# Reshaping a minibinder against an ascorbate-specific EIIA protein

Let's begin with the surface the binder covered: a helical stretch rich in leucine and methionine, bordered by histidines, polar loops and the end of the chain. It belonged to our target, the ascorbate-specific PTS system EIIA component from Aerococcus.

The target: MTDFIQPNRMALQIDLDNPEAAIQFGGNLLEVDGLITPAYTQAMLDRYRDQGPYFVIAPGIAFPHARPEEGALATGFSLVTFKQPIVFSHPTNDPVHLMLCLSATDSQKHLEALMQLAELLQSEALKQKWFQSSDKATILADLNDLGGYDL

The starting binder, 69 residues long: GEEEEEEEEEEEDEEYKKLLKKIIKKLKKNKKNPNNEKVKVLMEILYHHAIGFGNDELLAILDEIKKEQ

Here is the predicted structure of the unmutated complex.
């Protein structure tokens, strides 16, 4: 299991209905576990308001983040899935089923985690499995099995 | 101790640079196939990473690759 995603930073099938509540929720999981400051969560909200849904990088999946100097204290993700998918107003990738809020202070660990998630982003079967799962152990096991991105 | 911590940080920087070079090399070899979904996903991930860490050198490299697609 990587240090990037831990069970206490996961929340599956939660009942939220708007992007800002979702970002706040995902940021709070990182705040309570000491990975970010509240200012970092506010920065993620501000980026959504100012720049729109650029962090919805694949169908159904969002990666909100802020810059490290805006309050990243340790590297990791929170992982949130939604009982009802949320419209972030992305032109092609909505609605969002899965949100991974990212905090990063270590470049290598961050890139390694993103490369593991590349396999998720390419696998429709794995995405549907995670979108529907109510079981953290299933997602954690899948994370340990990801082999990285190979062209 | 403290010396070990410093050496580990330097080794991590070298491993990071090696990982980036491998990914960029694969991306450049595949740039002529712009409809390759793996290339598209990899470009999005690297942009997201570069923005998250403020890596301007990587952003410039990615911008050049994108122009050649």

Every structure here was modelled, and every verdict on binding was a prediction from those models, never a measurement.

From the binder's first helix, Y16, L19, L20 and I23 gathered around target L111. From its second, V41, L42 and I45 covered the hydrophobic stretch, while H48, H49 and F53 lay around target H65 and H110. We'll compare each mutant with the best design so far, the reference.

## Y16I + F53W

When Y16I + F53W was made, predicted binding went down sharply. Binder Y16 had rested on target S107, Q108 and L111, and binder F53 on target D106, S107 and H110. The mutant could not be placed reliably, so either the lost ring or the enlarged one might have been responsible.

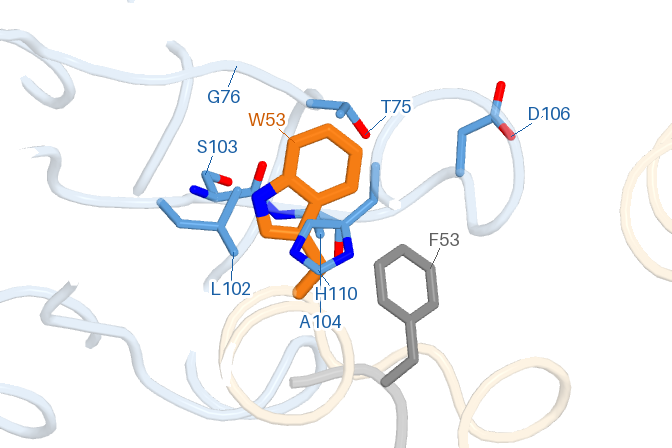
F53W overlaid on the earlier pose near target A104, D106 and H110, with the old side chain gray, the new orange and target residues blue. Each close-up shows one of several predicted models, with close polar atoms joined by dashes; the discussion ignores those that don't recur across predictions.

## Y16K + F53K

The next changes were Y16K + F53K, and the computed outcome was a steep decline. Both aromatic rings gave way to flexible, charged chains, and no convincing complex emerged. Lost packing around target S107 was a plausible cause.

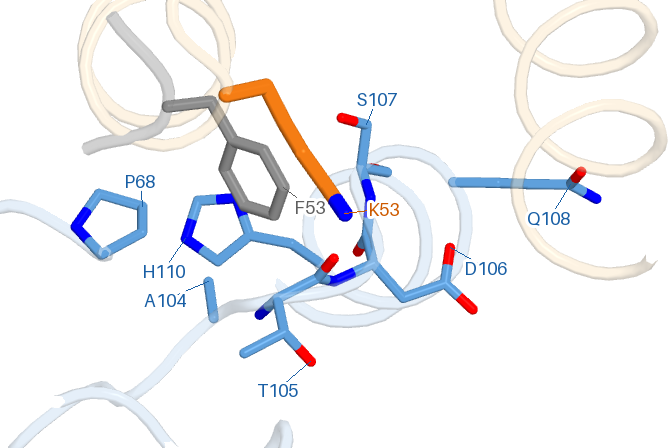
F53K overlaid on the earlier pose, near target D106, S107 and H110.

## K26R + K38R

With K26R + K38R present, the binder's predicted hold stayed about the same. Binder R26 still met target L151, while binder R38 kept target Q122 but left L151. Both changes preserved positive charge, and the lost contact apparently mattered little.

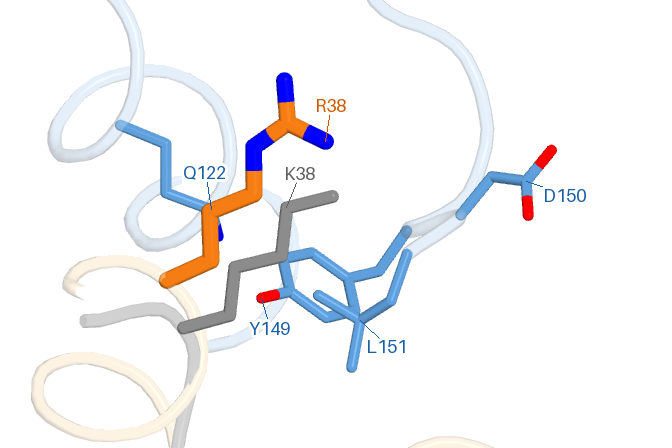
K38R beside target Q122, Y149, D150 and L151.

## Y16S + V41Q + L42R

Making Y16S + V41Q + L42R sent predicted binding far down. Binder V41 had sat against target L121 and Q122, and binder L42 against target M115, Y149 and L151. Polar groups probably suited this greasy patch poorly, but the binder's Y16 ring was also gone, and there was no trustworthy pose to inspect.

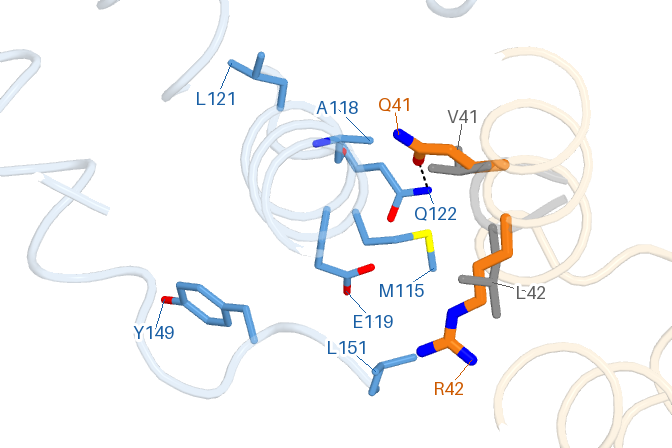
V41Q + L42R near target M115, L121, Q122 and Y149.

## E12Y + F53N

The binder then received E12Y + F53N, with essentially no change in predicted binding. Binder Y12 replaced a like-charge encounter with target D106 by a hydrogen bond. Binder N53 hydrogen-bonded to target S107 and H110 but packed less widely than phenylalanine. Gains and losses may have cancelled, and the reference stayed.

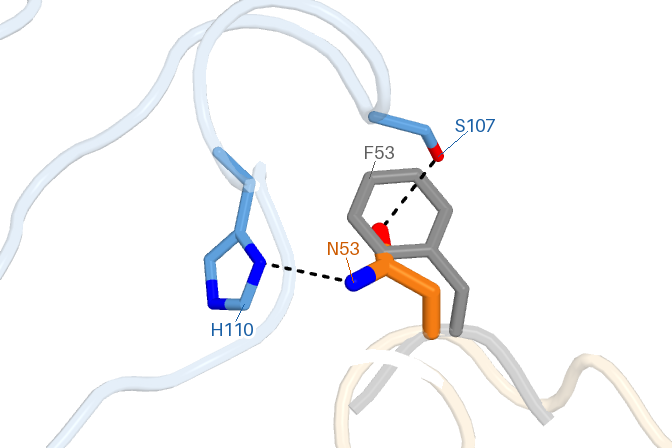
F53N at target S107 and H110, with the old binder overlaid on the new pose.

## L42I + I45W

Once L42I + I45W was present, the modelled hold loosened. Binder I45 had fitted against target L114, A118 and L121; tryptophan reached target I57 and L117 but left A118. Binder I42 lost target M115 and Y149, and binder V41 slipped off target Q122. Both replacements were hydrophobic, so shape was the likely problem.

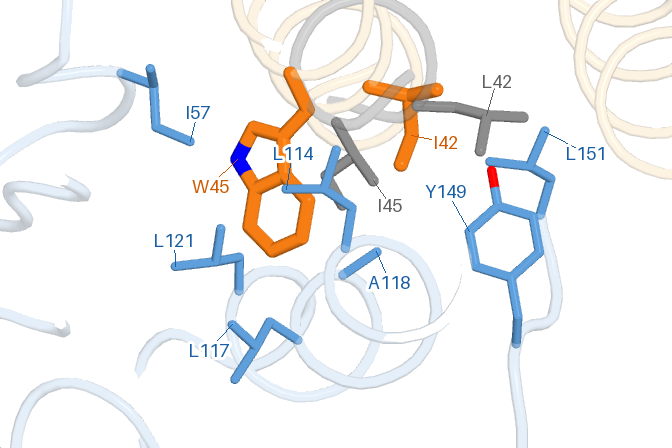
L42I + I45W among target I57, L114, A118, L121 and L151.

## I23V + V41D

When I23V + V41D went in, expected binding went down. The shorter binder V23 kept target M115 but lost L111. Binder D41 gained a hydrogen bond to target Q122, yet put a charge against L121, where shedding water may have cost more than the bond repaid.

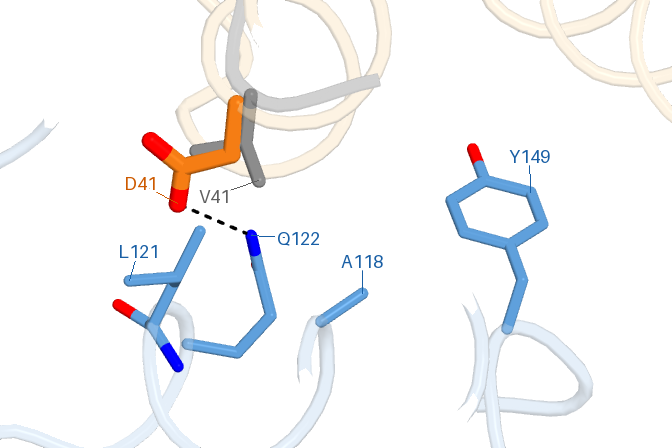
V41D facing target A118, L121, Q122 and Y149.

## V41W + E44D

Next came V41W + E44D, and the prediction was a decline. Despite its size, binder W41 only grazed target Q122, and both it and binder I45 lost target L121. Binder D44 gave up a faint contact with target I57. The large ring may have disturbed the neighbouring fit.

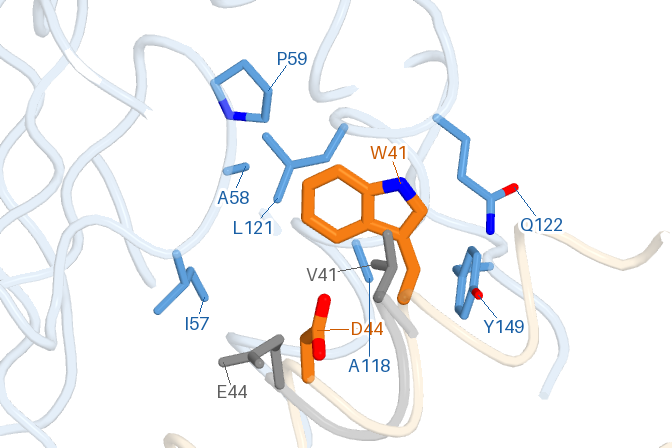
V41W + E44D near target I57, A118, L121 and Q122.

## E12Q + L27W

With E12Q + L27W in the first helix, the predicted hold weakened. Binder Q12 removed the negative charge near target D106 and only brushed Q108, while binder W27 lost leucine's marginal touch on target L151. These small shifts did not explain the decline.

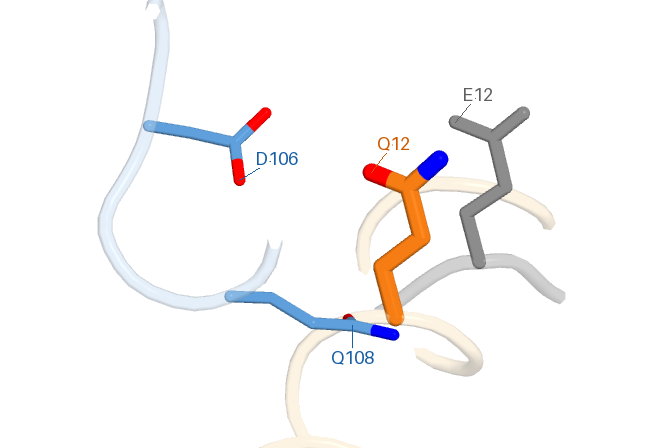
E12Q beside target D106 and Q108.

## K26L + G52A

Making K26L + G52A raised predicted binding, and this mutant became the reference. Binder L26 met target L151 as lysine had, now without a charge, although binder K38 left that residue. Binder G52 had skimmed target H65 and R67; alanine settled against target H110. Its methyl group may have filled a gap and steadied the helix, but neither change was tested alone.

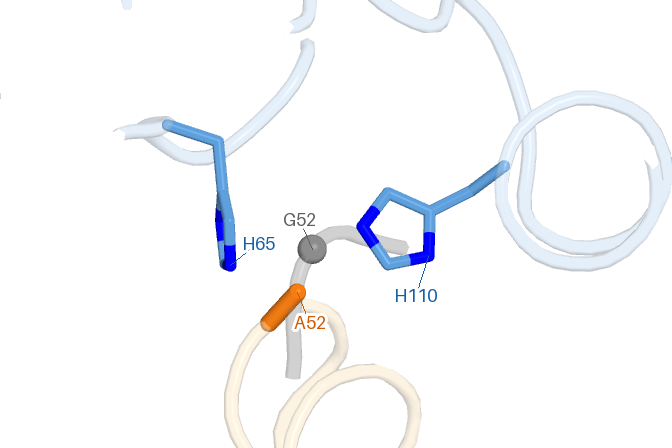
G52A with target H65 and H110.

## I51D + F53Q

The following changes were I51D + F53Q, and the computed outcome was an improvement, so both were carried forward. Binder Q53 gave up target P68 and D106, kept H110, and hydrogen-bonded to the side chain and backbone of S107. Binder I51 had scarcely reached target Y54; aspartate also lightly approached target H65 and R67. An acid plausibly suited this polar, partly basic rim.

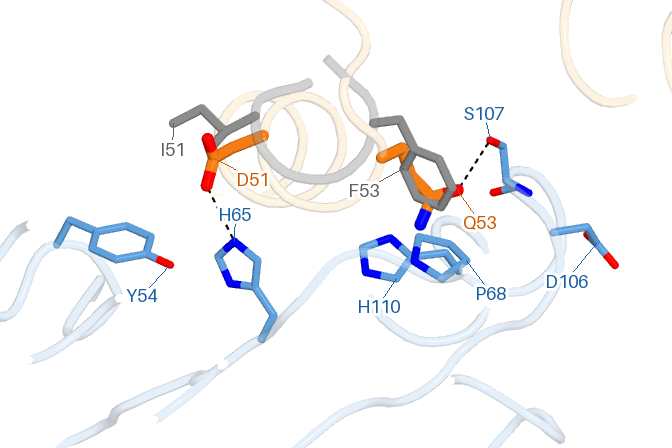
I51D + F53Q near target Y54, H65, S107 and H110.

## E10G + E44A + Q53M

With E10G + E44A + Q53M present, the predicted hold tightened, giving a new reference. Binder A44 nestled against target I57, which glutamate had hardly touched. Binder M53 traded its hydrogen bonds for contact with target P68, while staying on S107 and H110. Better nonpolar packing was a reasonable explanation, though binder G10, in a loop without steady target contact, could have helped indirectly.

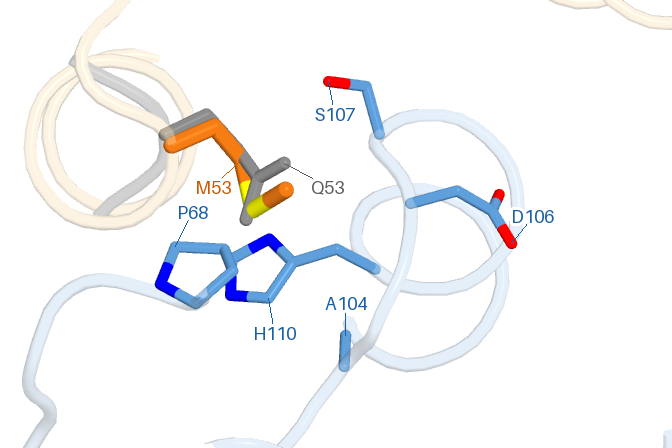
Q53M beside target P68, S107 and H110.

## K22P + I45Q + M53S

When K22P + I45Q + M53S was introduced, predicted binding fell steeply, and no dependable pose remained. Binder K22 had touched target L151, and proline risked breaking the first helix. Binder Q45 put an amide where isoleucine had covered target L114, M115, A118 and L121, while binder S53 lacked methionine's reach. Any of these could have hurt.

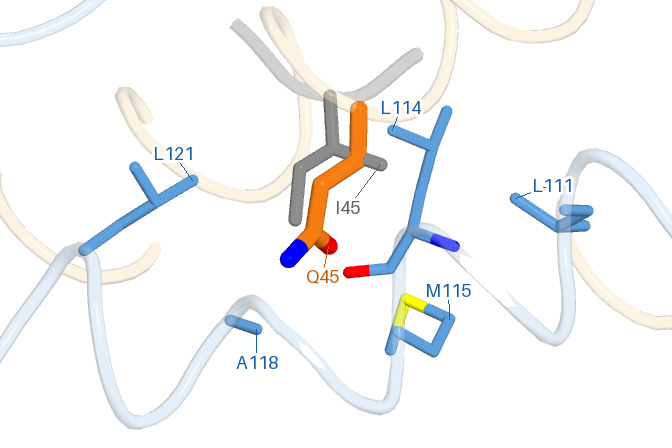
I45Q overlaid on the earlier pose, among target L114, M115, A118 and L121.

## I23V + H48V

The binder next took I23V + H48V, and the modelled result was a decline. Binder V23 lost target L151, and binder V48 kept target I57, F63 and H65 but lost L114. Contacts shifted elsewhere too: binder L20 gained target L111, while binder I45 left target M115. Valine may have been too short to replace the histidine ring.

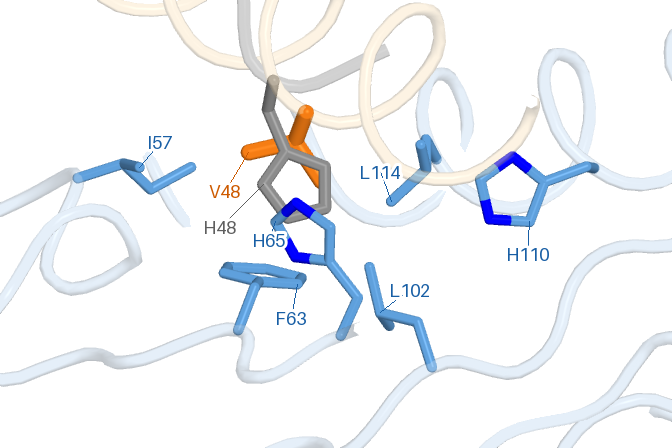
H48V among target I57, F63, H65 and L114.

## I23V + V39T + K67A

With I23V + V39T + K67A in place, the expected hold was about unchanged, and the reference stood. Binder V23 again lost target L151, while binder positions 39 and 67 had no lasting target contact before or after. I23V therefore looked tolerable, which cast suspicion on its earlier partners, V41D and H48V.

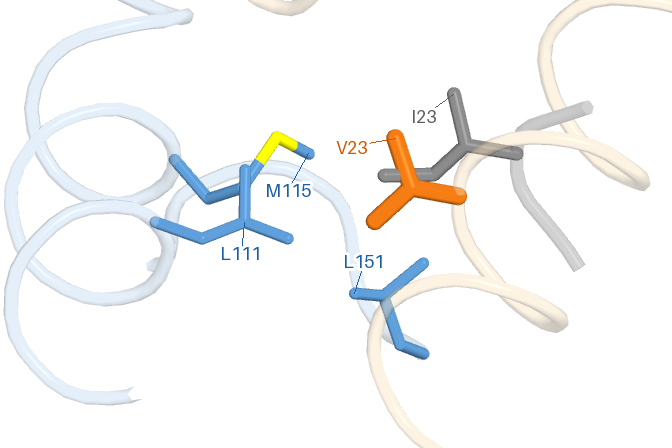
I23V near target L111, M115 and L151.

## V41M + I45Y + M53Y

Making V41M + I45Y + M53Y drove predicted binding far down. Binder M41 lost target A118, binder Y45 exchanged target M115 and L121 for I57 and F63, and binder Y53 added target D106. Meanwhile binder K22, I23 and L26 all came away from target L151, suggesting that the added bulk had shifted the first helix.

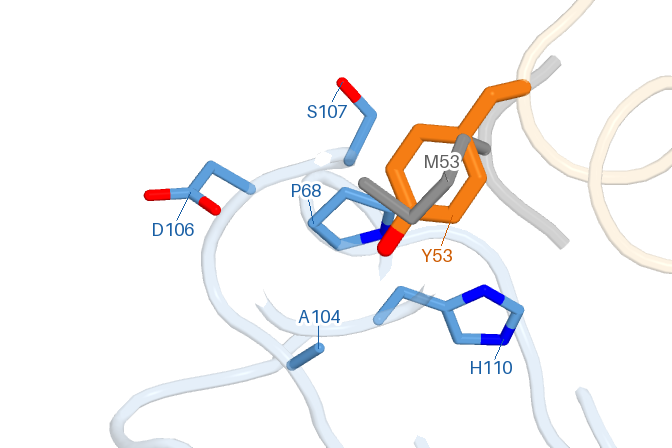
M53Y beside target P68, D106, S107 and H110.

## E15Y + I45Y + M53Q

The changes here were E15Y + I45Y + M53Q, and the predicted outcome was a large decline, with no reliable placement. Binder E15 had only grazed target Q108, and Q53 had served in an earlier reference. That left I45Y as the likeliest cause, perhaps through crowding against the target's helix.

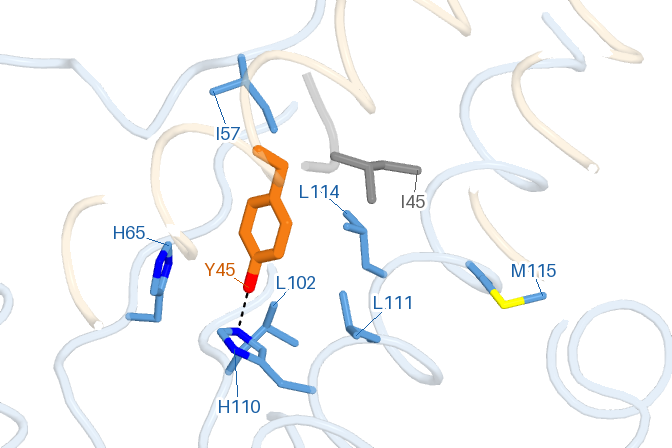
I45Y near target I57, H65, L111, L114 and M115.

## The final design and what this target wants

The best design carried E10G + K26L + E44A + I51D + G52A + F53M and was predicted, with a confidently modelled interface, to bind far better than the start.

Its sequence: GEEEEEEEEGEEDEEYKKLLKKIIKLLKKNKKNPNNEKVKVLMAILYHHADAMGNDELLAILDEIKKEQ

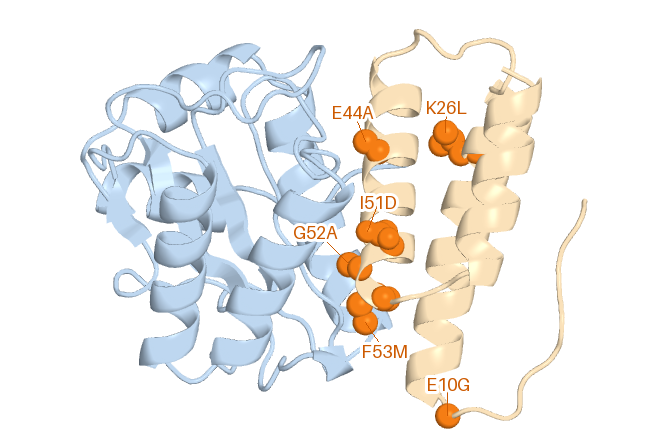
The whole final complex, with the target pale blue, the binder pale orange and side chains that differ from the start as orange spheres.

So what did the predictions favor? At the centre, they favored moderately sized aliphatic side chains: binder V41, L42 and I45 over the target surface formed by L114, M115, A118 and L121. Binder Y16 stayed on target S107, Q108 and L111, binder H48 on target F63 and H65, and binder H49, never varied, hydrogen-bonded to target H110.

Around that centre, they favored leucine at binder position 26 against target L151, alanines at binder 44 and 52 against target I57 and H65, and a flexible methionine at binder 53 by target P68. Charge found a place at the rim, where binder D51 ended up with a salt bridge to target R47 and hydrogen bonds to target H65 and R67.

Because changes always came in groups, these individual preferences remained inferences. Still, predicted binding fell in every mutant that replaced binder Y16, V41, L42, I45 or H48. The predictions favored keeping those residues, refining the edges, and avoiding polar groups or large rings at binder positions 41, 42 and 45.